Mutating a minibinder against a GAF domain-containing protein

The surface this minibinder covers is made of helices, a little strand and the adjoining loops of its target, a GAF domain-containing protein from Alphaproteobacteria. The binder lies across it with 79 residues arranged in three helices. All structures and binding outcomes here come from computation, and none has been measured.

Target sequence: MSPTSATFPTIAAHPADHAAIQATLDTLRQTLGMEVAYLSEFVQDRAVFRAVSAPGLEAMISPSQSMDLREVYCKHILDGGLPNLITDTGDHAIAVDLPITQMIPIGSHLSVPIHRADGSVFGMFCFLSRHPRPDLGPDALDMVWSGSAQVAMRIAAHESDAA

Starting binder sequence: MTREEVEAFHARNHALFMKQYLEAYAAFMKRVEGNPDLDELLNPPAAKQALKDFNKREEELYEKYYIPVRRAKEELKKQ

The two are predicted to dock like this:
């Protein structure tokens, strides 16, 4: 059984904050022209999907599902092996070797970490498309960092209230 | 370099990156404190400058600490 149960119950317990995080995901996904967006929480060795924007792809990625951190992009991004903005996954050997790249498929990927107040990583704020997006540049990354700051502030407020 | 030496190099550079990156991230978060929505964060000139400063610093740290590690790992694969 997955060890992911009950690791971030405070977001689930605050419907207004969950709705705000969902709206941020939806708005940024649409603005960037990406097909999937999600917020993940790292629980031990798993990335747990806490909020997802994936119209038409819900069977592949939905809330409460999880993936092994060794098999997703985010660990490699945090380790410096992959960049935050990947306009074409075919340009990166690490990405090509990950099974998820072929499964969805993933042609482009853009993500940044969400940090807790103490600097530790809560999870990732991710956007992807099945096709390469050579048109994406620094402005896209700026938008994602901006949205991530809003999400990080809400997570920090929840964790402060629960302490 | 041996595999063990490359792993130690990566771990050392990751720690140096993280220390400086988290300082830059904290400064970014403080500069955008009180901007609760995407439109407000992107439109004020101070928020745009905070994003530019943070992204430039993050890019500098990546070049300094991660690019050399990636090169070392590529050289290891050729052995």
């Amino acid at each position: 059984m997955s060890p992911t149960s009950a690791t971030f119950p405070t977001i689930a317990a605050h419907p207004a904050d969950h709705a705000a995080i969902q709206a941020t995901l939806d708005t940024l996904r649409q603005t960037l022209g990406m097909e999937v967006a999600y917020l993940s929480e790292f629980v031990q060795d798993r990335a747990v999907f806490r909020a997802v924007s994936a119209p038409g792809l819900e069977a592949m990625i939905s809330p409460s599902q999880s993936m092994d951190l060794r098999e997703v992009y985010c660990k490699h991004i945090l380790d410096g092996g992959l960049p935050n903005l990947i306009t074409d996954t075919g340009d990166h050997a690490i990405a090509v070797d990950l099974p998820i790249t072929q499964m969805i498929p993933i042609g482009s990927h853009l993500s940044v970490p969400i940090h807790r107040a103490d600097g530790s990583v809560f999870g990732m704020f991710c956007f992807l498309s099945r096709h390469p997006r050579p048109d994406l540049g620094p402005d896209a990354l700026d938008m994602v960092w901006s949205g991530s700051a809003q999400v990080a502030m809400r997570i920090a407020a929840h964790e402060s209230d629960a302490a | 370099m041996t595999r063990e030496e490359v792993e130690a190099f990566h771990a050392r550079n990751h720690a140096l990156f993280m220390k400086q990156y988290l300082e830059a991230y904290a400064a970014f978060m403080k500069r955008v404190e009180g901007n609760p929505d995407l439109d407000e964060l992107l439109n004020p000139p101070a928020a745009k400058q905070a994003l530019k400063d943070f992204n430039k610093r993050e890019e500098e740290l990546y070049e300094k600490y991660y690019i050399p590690v990636r090169r070392a790992k590529e050289e290891l694969k050729k052995q």

Mutations are always in the binder. Each mutant is compared with the parent sequence, meaning the best design up to that point.

Q: Y21, in the binder's first helix, hydrogen-bonds to target H115 and rests against both H115 and W145. What does Y21E do?

A: It is strongly disfavored by the calculation, which finds no reliable placement for the binder. Glutamate can accept hydrogen bonds, but it probably cannot replace a broad ring lying against two other rings, and its charge is costly to bury.

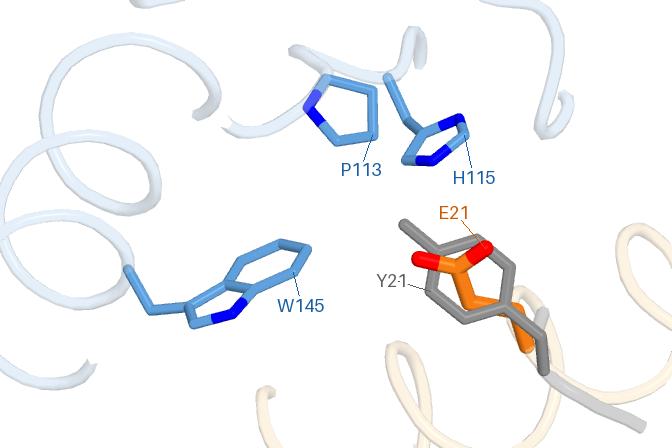
Y21E is overlaid on the parent pose, with the old side chain gray, the new one orange and target P113, H115 and W145 blue. Dashes in these pictures mark polar contacts in a single prediction; the discussion ignores those that don't recur across predictions.

Q: Two turns along the same helix, binder F28 sits against target A149. How does F28A fare?

A: The modelled interaction gets much weaker, and the docking becomes uncertain. The target's alanine offers only a methyl group, so the binder likely needs a large side chain to bridge the gap.

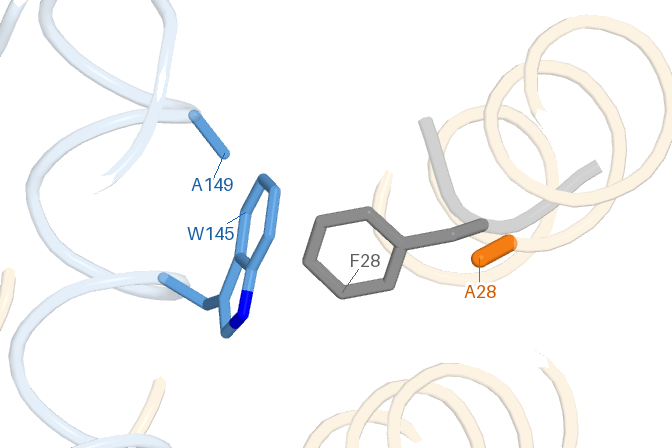
F28A is overlaid on the parent pose beside target W145 and A149.

Q: R70, in the binder's third helix, only grazes target loop residues G80 and G81. What follows from R70N?

A: The mutant outperforms in silico and becomes the parent sequence. N70 forms a hydrogen bond to the backbone of target G80. Glycines leave their backbone accessible, and a short amide may meet it more readily than a long, flexible arginine.

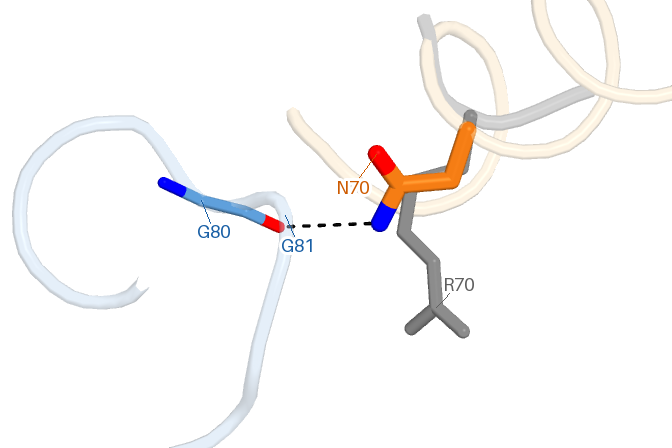
R70N is shown with target G80 and G81.

Q: Binder F54, also in the third helix, leans on target W145. What happens when F54Y adds a hydroxyl?

A: It underperforms by a wide margin in silico, with no dependable model of the complex. One possible reason is that the hydroxyl finds neither room nor a hydrogen-bond partner in a snug, nonpolar spot.

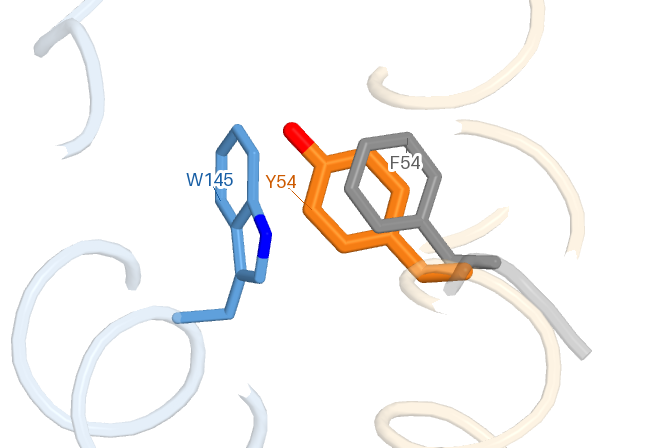
F54Y is overlaid on the parent pose next to target W145.

Q: Binder N70 now hydrogen-bonds to the backbone of target G80. How does N70E compare?

A: The calculation heavily disfavors it and cannot place the binder with confidence, so N70 stays. Both asparagine and arginine can donate a hydrogen bond to a backbone carbonyl. A glutamate side chain cannot, and its negative charge may also be unwelcome near target D79.

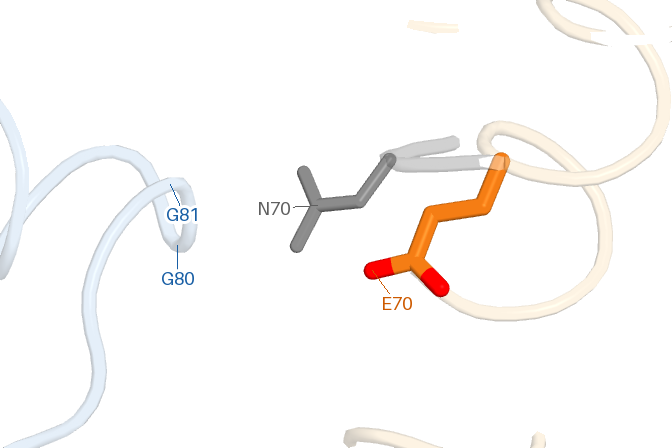
N70E is shown with target G80 and G81.

Q: Y25, in the binder's first helix, lies against target H115 and W145. What is the effect of Y25T?

A: The modelled interaction weakens sharply, and no convincing binding arrangement emerges. Threonine is probably too short to cover the two target rings, and its branching close to the backbone suits a helix less well.

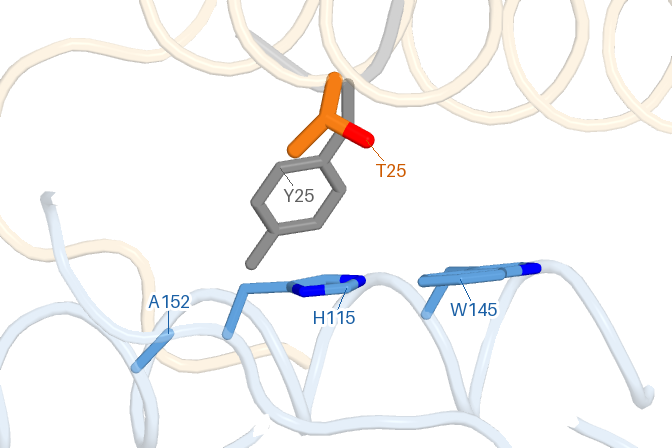
Y25T is overlaid on the parent pose with target H115, W145 and A152.

Q: F54L puts a different hydrophobic side chain where binder F54 meets target W145. How does the calculation respond?

A: It strongly disfavors the mutant, leaving the binder's position unresolved. With tyrosine also faring poorly, this site appears to need the particular shape of phenylalanine, a flat ring with a nonpolar tip.

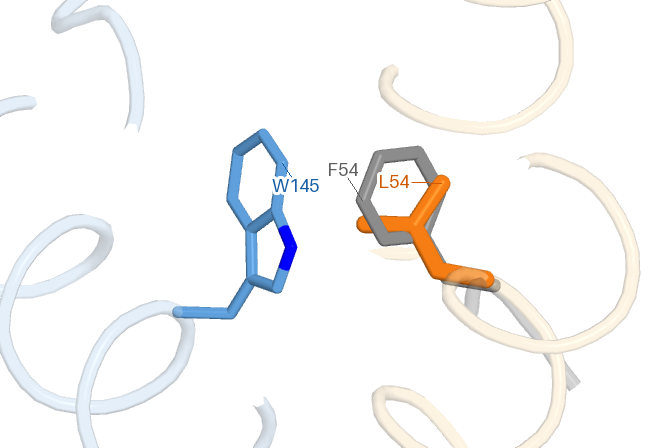
F54L is overlaid on the parent pose beside target W145.

Q: Y25S puts a small, unbranched residue where binder Y25 contacts target H115 and W145. What results?

A: This mutant also greatly underperforms in silico and yields no trustworthy complex. Serine and threonine both keep a hydroxyl, so their shared result points to the missing ring more than to branching.

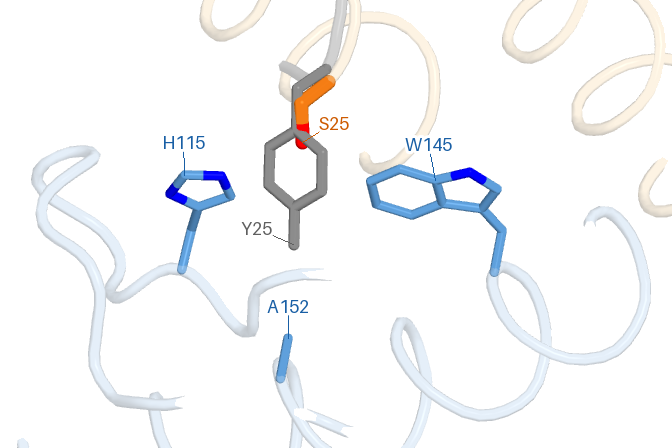
Y25S is overlaid on the parent pose with target H115, W145 and A152.

Q: N55, in the binder's third helix, hydrogen-bonds to target D142. What does N55Y bring?

A: The modelled interaction gets far weaker. Yet Y55 lies against target L141, D142 and W145 and hydrogen-bonds to both the side chain and the backbone of D142. These contacts do not explain the drop, though fitting in the larger ring might strain the surrounding interface.

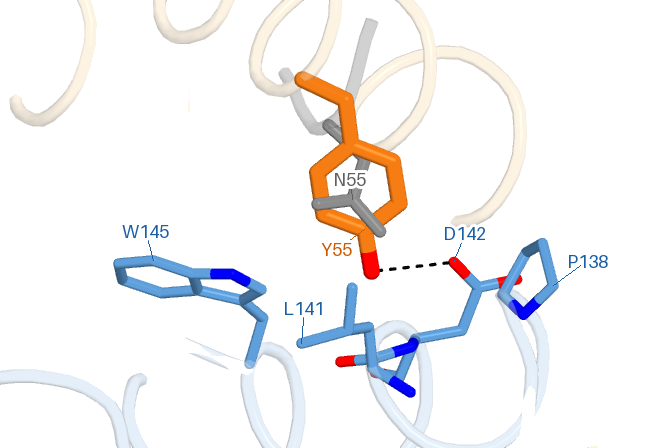
N55Y is shown among target P138, L141, D142 and W145.

Q: Binder M29, late in the first helix, touches target A149. How does M29Y perform?

A: It is disfavored by the calculation, and by a large margin. Y29 contacts target M153 in place of A149. Flexible methionine can presumably settle against the small alanine in a way that a rigid ring cannot.

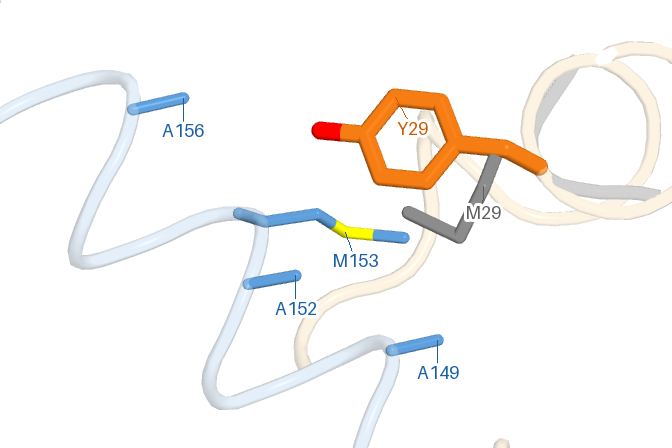
M29Y is shown with target A149, A152, M153 and A156.

Q: P36, in the loop after the binder's first helix, uses its backbone to hydrogen-bond to target Q150. What does P36G change?

A: The mutant underperforms in silico, though less severely than the earlier losses. G36 keeps the same bond, so the contacts offer no explanation. Proline restricts the backbone whereas glycine frees it, and a looser loop may cost more to hold in place.

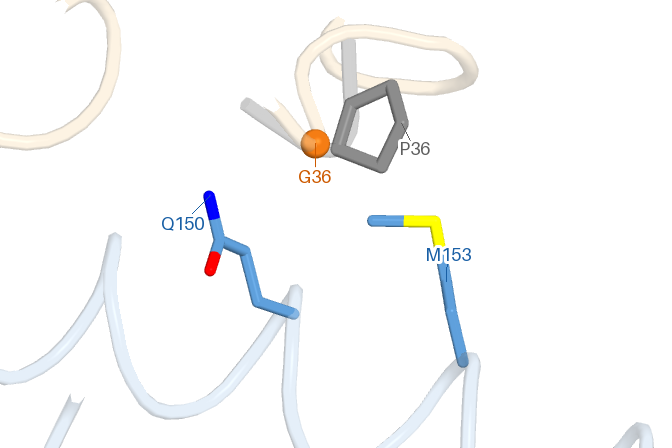
P36G is shown with target Q150 and M153.

Q: In the same binder loop, N35 makes only glancing contact with target M153. What comes of N35F?

A: The modelled interaction gets stronger, and N35F joins R70N in the parent sequence. F35 itself still only brushes M153. Elsewhere, binder L41 gains a contact with target A149, while binder L51 loses one with target S146 that had appeared with R70N. The benefit may be indirect, through a shift in how the loop and second helix sit, but the contacts leave the cause unclear.

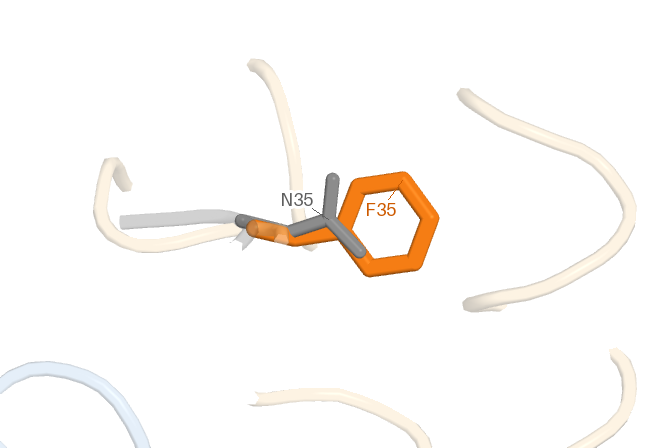
N35F is shown with no target residue near enough to be drawn.

Q: Y62, in the binder's third helix, rests on target G80 and hydrogen-bonds to its backbone. Where does Y62V land?

A: It comes out about level in silico, and the parent sequence is kept. V62 has no consistent contact with the target, but binder Y66 picks up a hydrogen bond to the backbone of target L78, which may offset the loss.

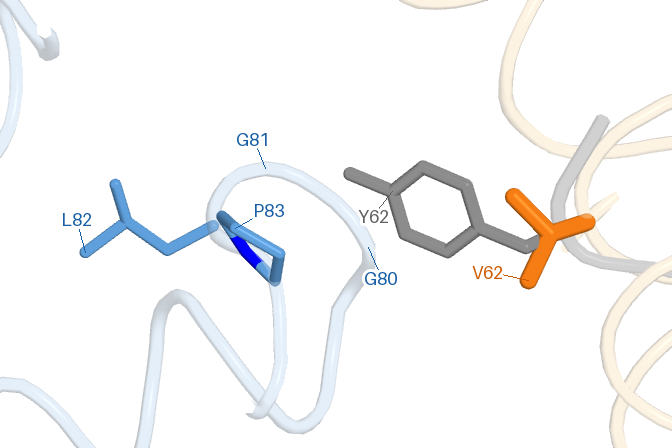
Y62V is shown with target G80, G81, L82 and P83.

Q: One turn further on, binder Y66 lies against target D79 and G80. What happens with Y66R?

A: The modelled interaction is essentially unchanged, so the mutation is not carried forward. R66 still touches target G80 and hydrogen-bonds to the backbone of target L78, while binder Y62 loses both its bond and its packing with G80. The gain and the losses plausibly cancel.

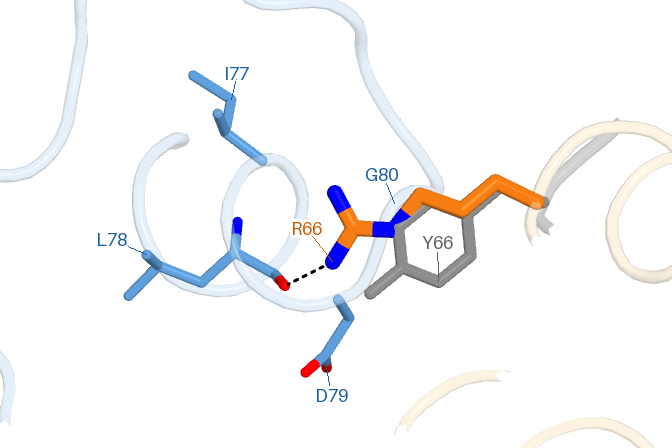
Y66R is shown with target I77, L78, D79 and G80.

Q: L51, earlier in the binder's third helix, contacts target D142 and W145. How does L51A fare?

A: It is favored by the calculation and enters the parent sequence. A51 keeps the D142 contact, binder F28 now reaches target W145, and binder N55 gains contact with target L141 and a hydrogen bond to the backbone of target P138. In exchange, binder L22 leaves target H115 and G119, and binder L41 leaves target A149. The smaller side chain may let the helices settle more closely around W145.

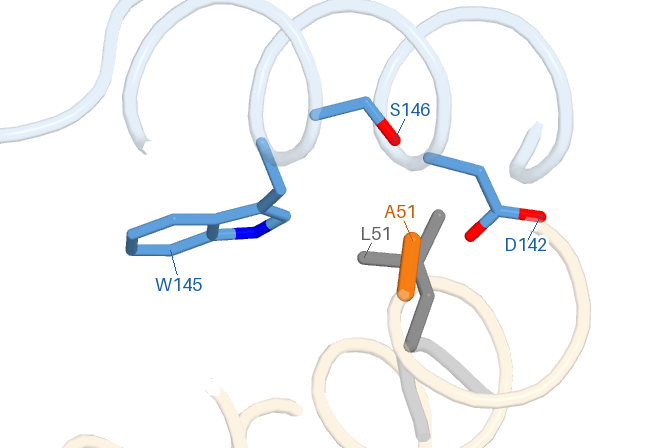
L51A is shown with target D142, W145 and S146.

The best design overall is N35F+L51A+R70N, which far outperforms the starting sequence in silico and has a confidently predicted interface.

Final binder sequence: MTREEVEAFHARNHALFMKQYLEAYAAFMKRVEGFPDLDELLNPPAAKQAAKDFNKREEELYEKYYIPVNRAKEELKKQ

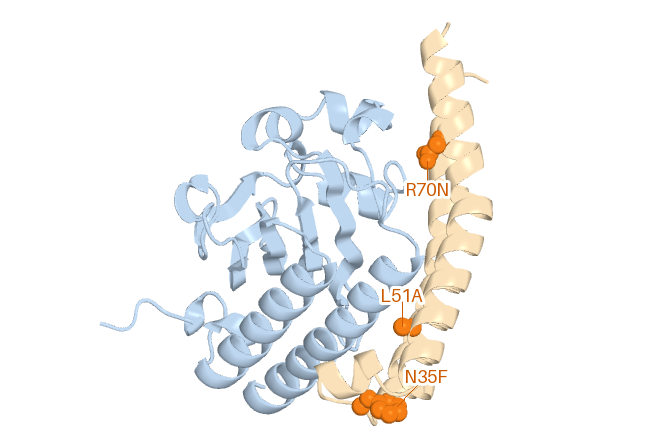
The whole final complex is shown with the target pale blue, the binder pale orange and the side chains that differ from the start as orange spheres.

Against this target, the predictions favor a cluster of aromatic side chains around W145. Binder Y21 and Y25 cover both target H115 and W145, binder F28 spans W145 and A149, and binder position 54 prefers phenylalanine to tyrosine or leucine. Beside this cluster they favor less bulky binder residues: flexible methionine at 29 against target A149, and alanine at 51 and hydrogen-bonding asparagine at 55 near target D142. Binder L38, L41 and L42 add packing from the second helix in the final model, although no mutant tests them.

Around target G80, the predictions favor a short, neutral hydrogen-bonding side chain, asparagine, at binder position 70, while positions 62 and 66 each tolerate the one replacement tried. In the binder's loop they favor phenylalanine at 35 and proline at 36. The changes they warn against are removing rings from the aromatic cluster, placing glutamate at 21 or 70, introducing tyrosine at 29, 54 or 55, and putting glycine at 36.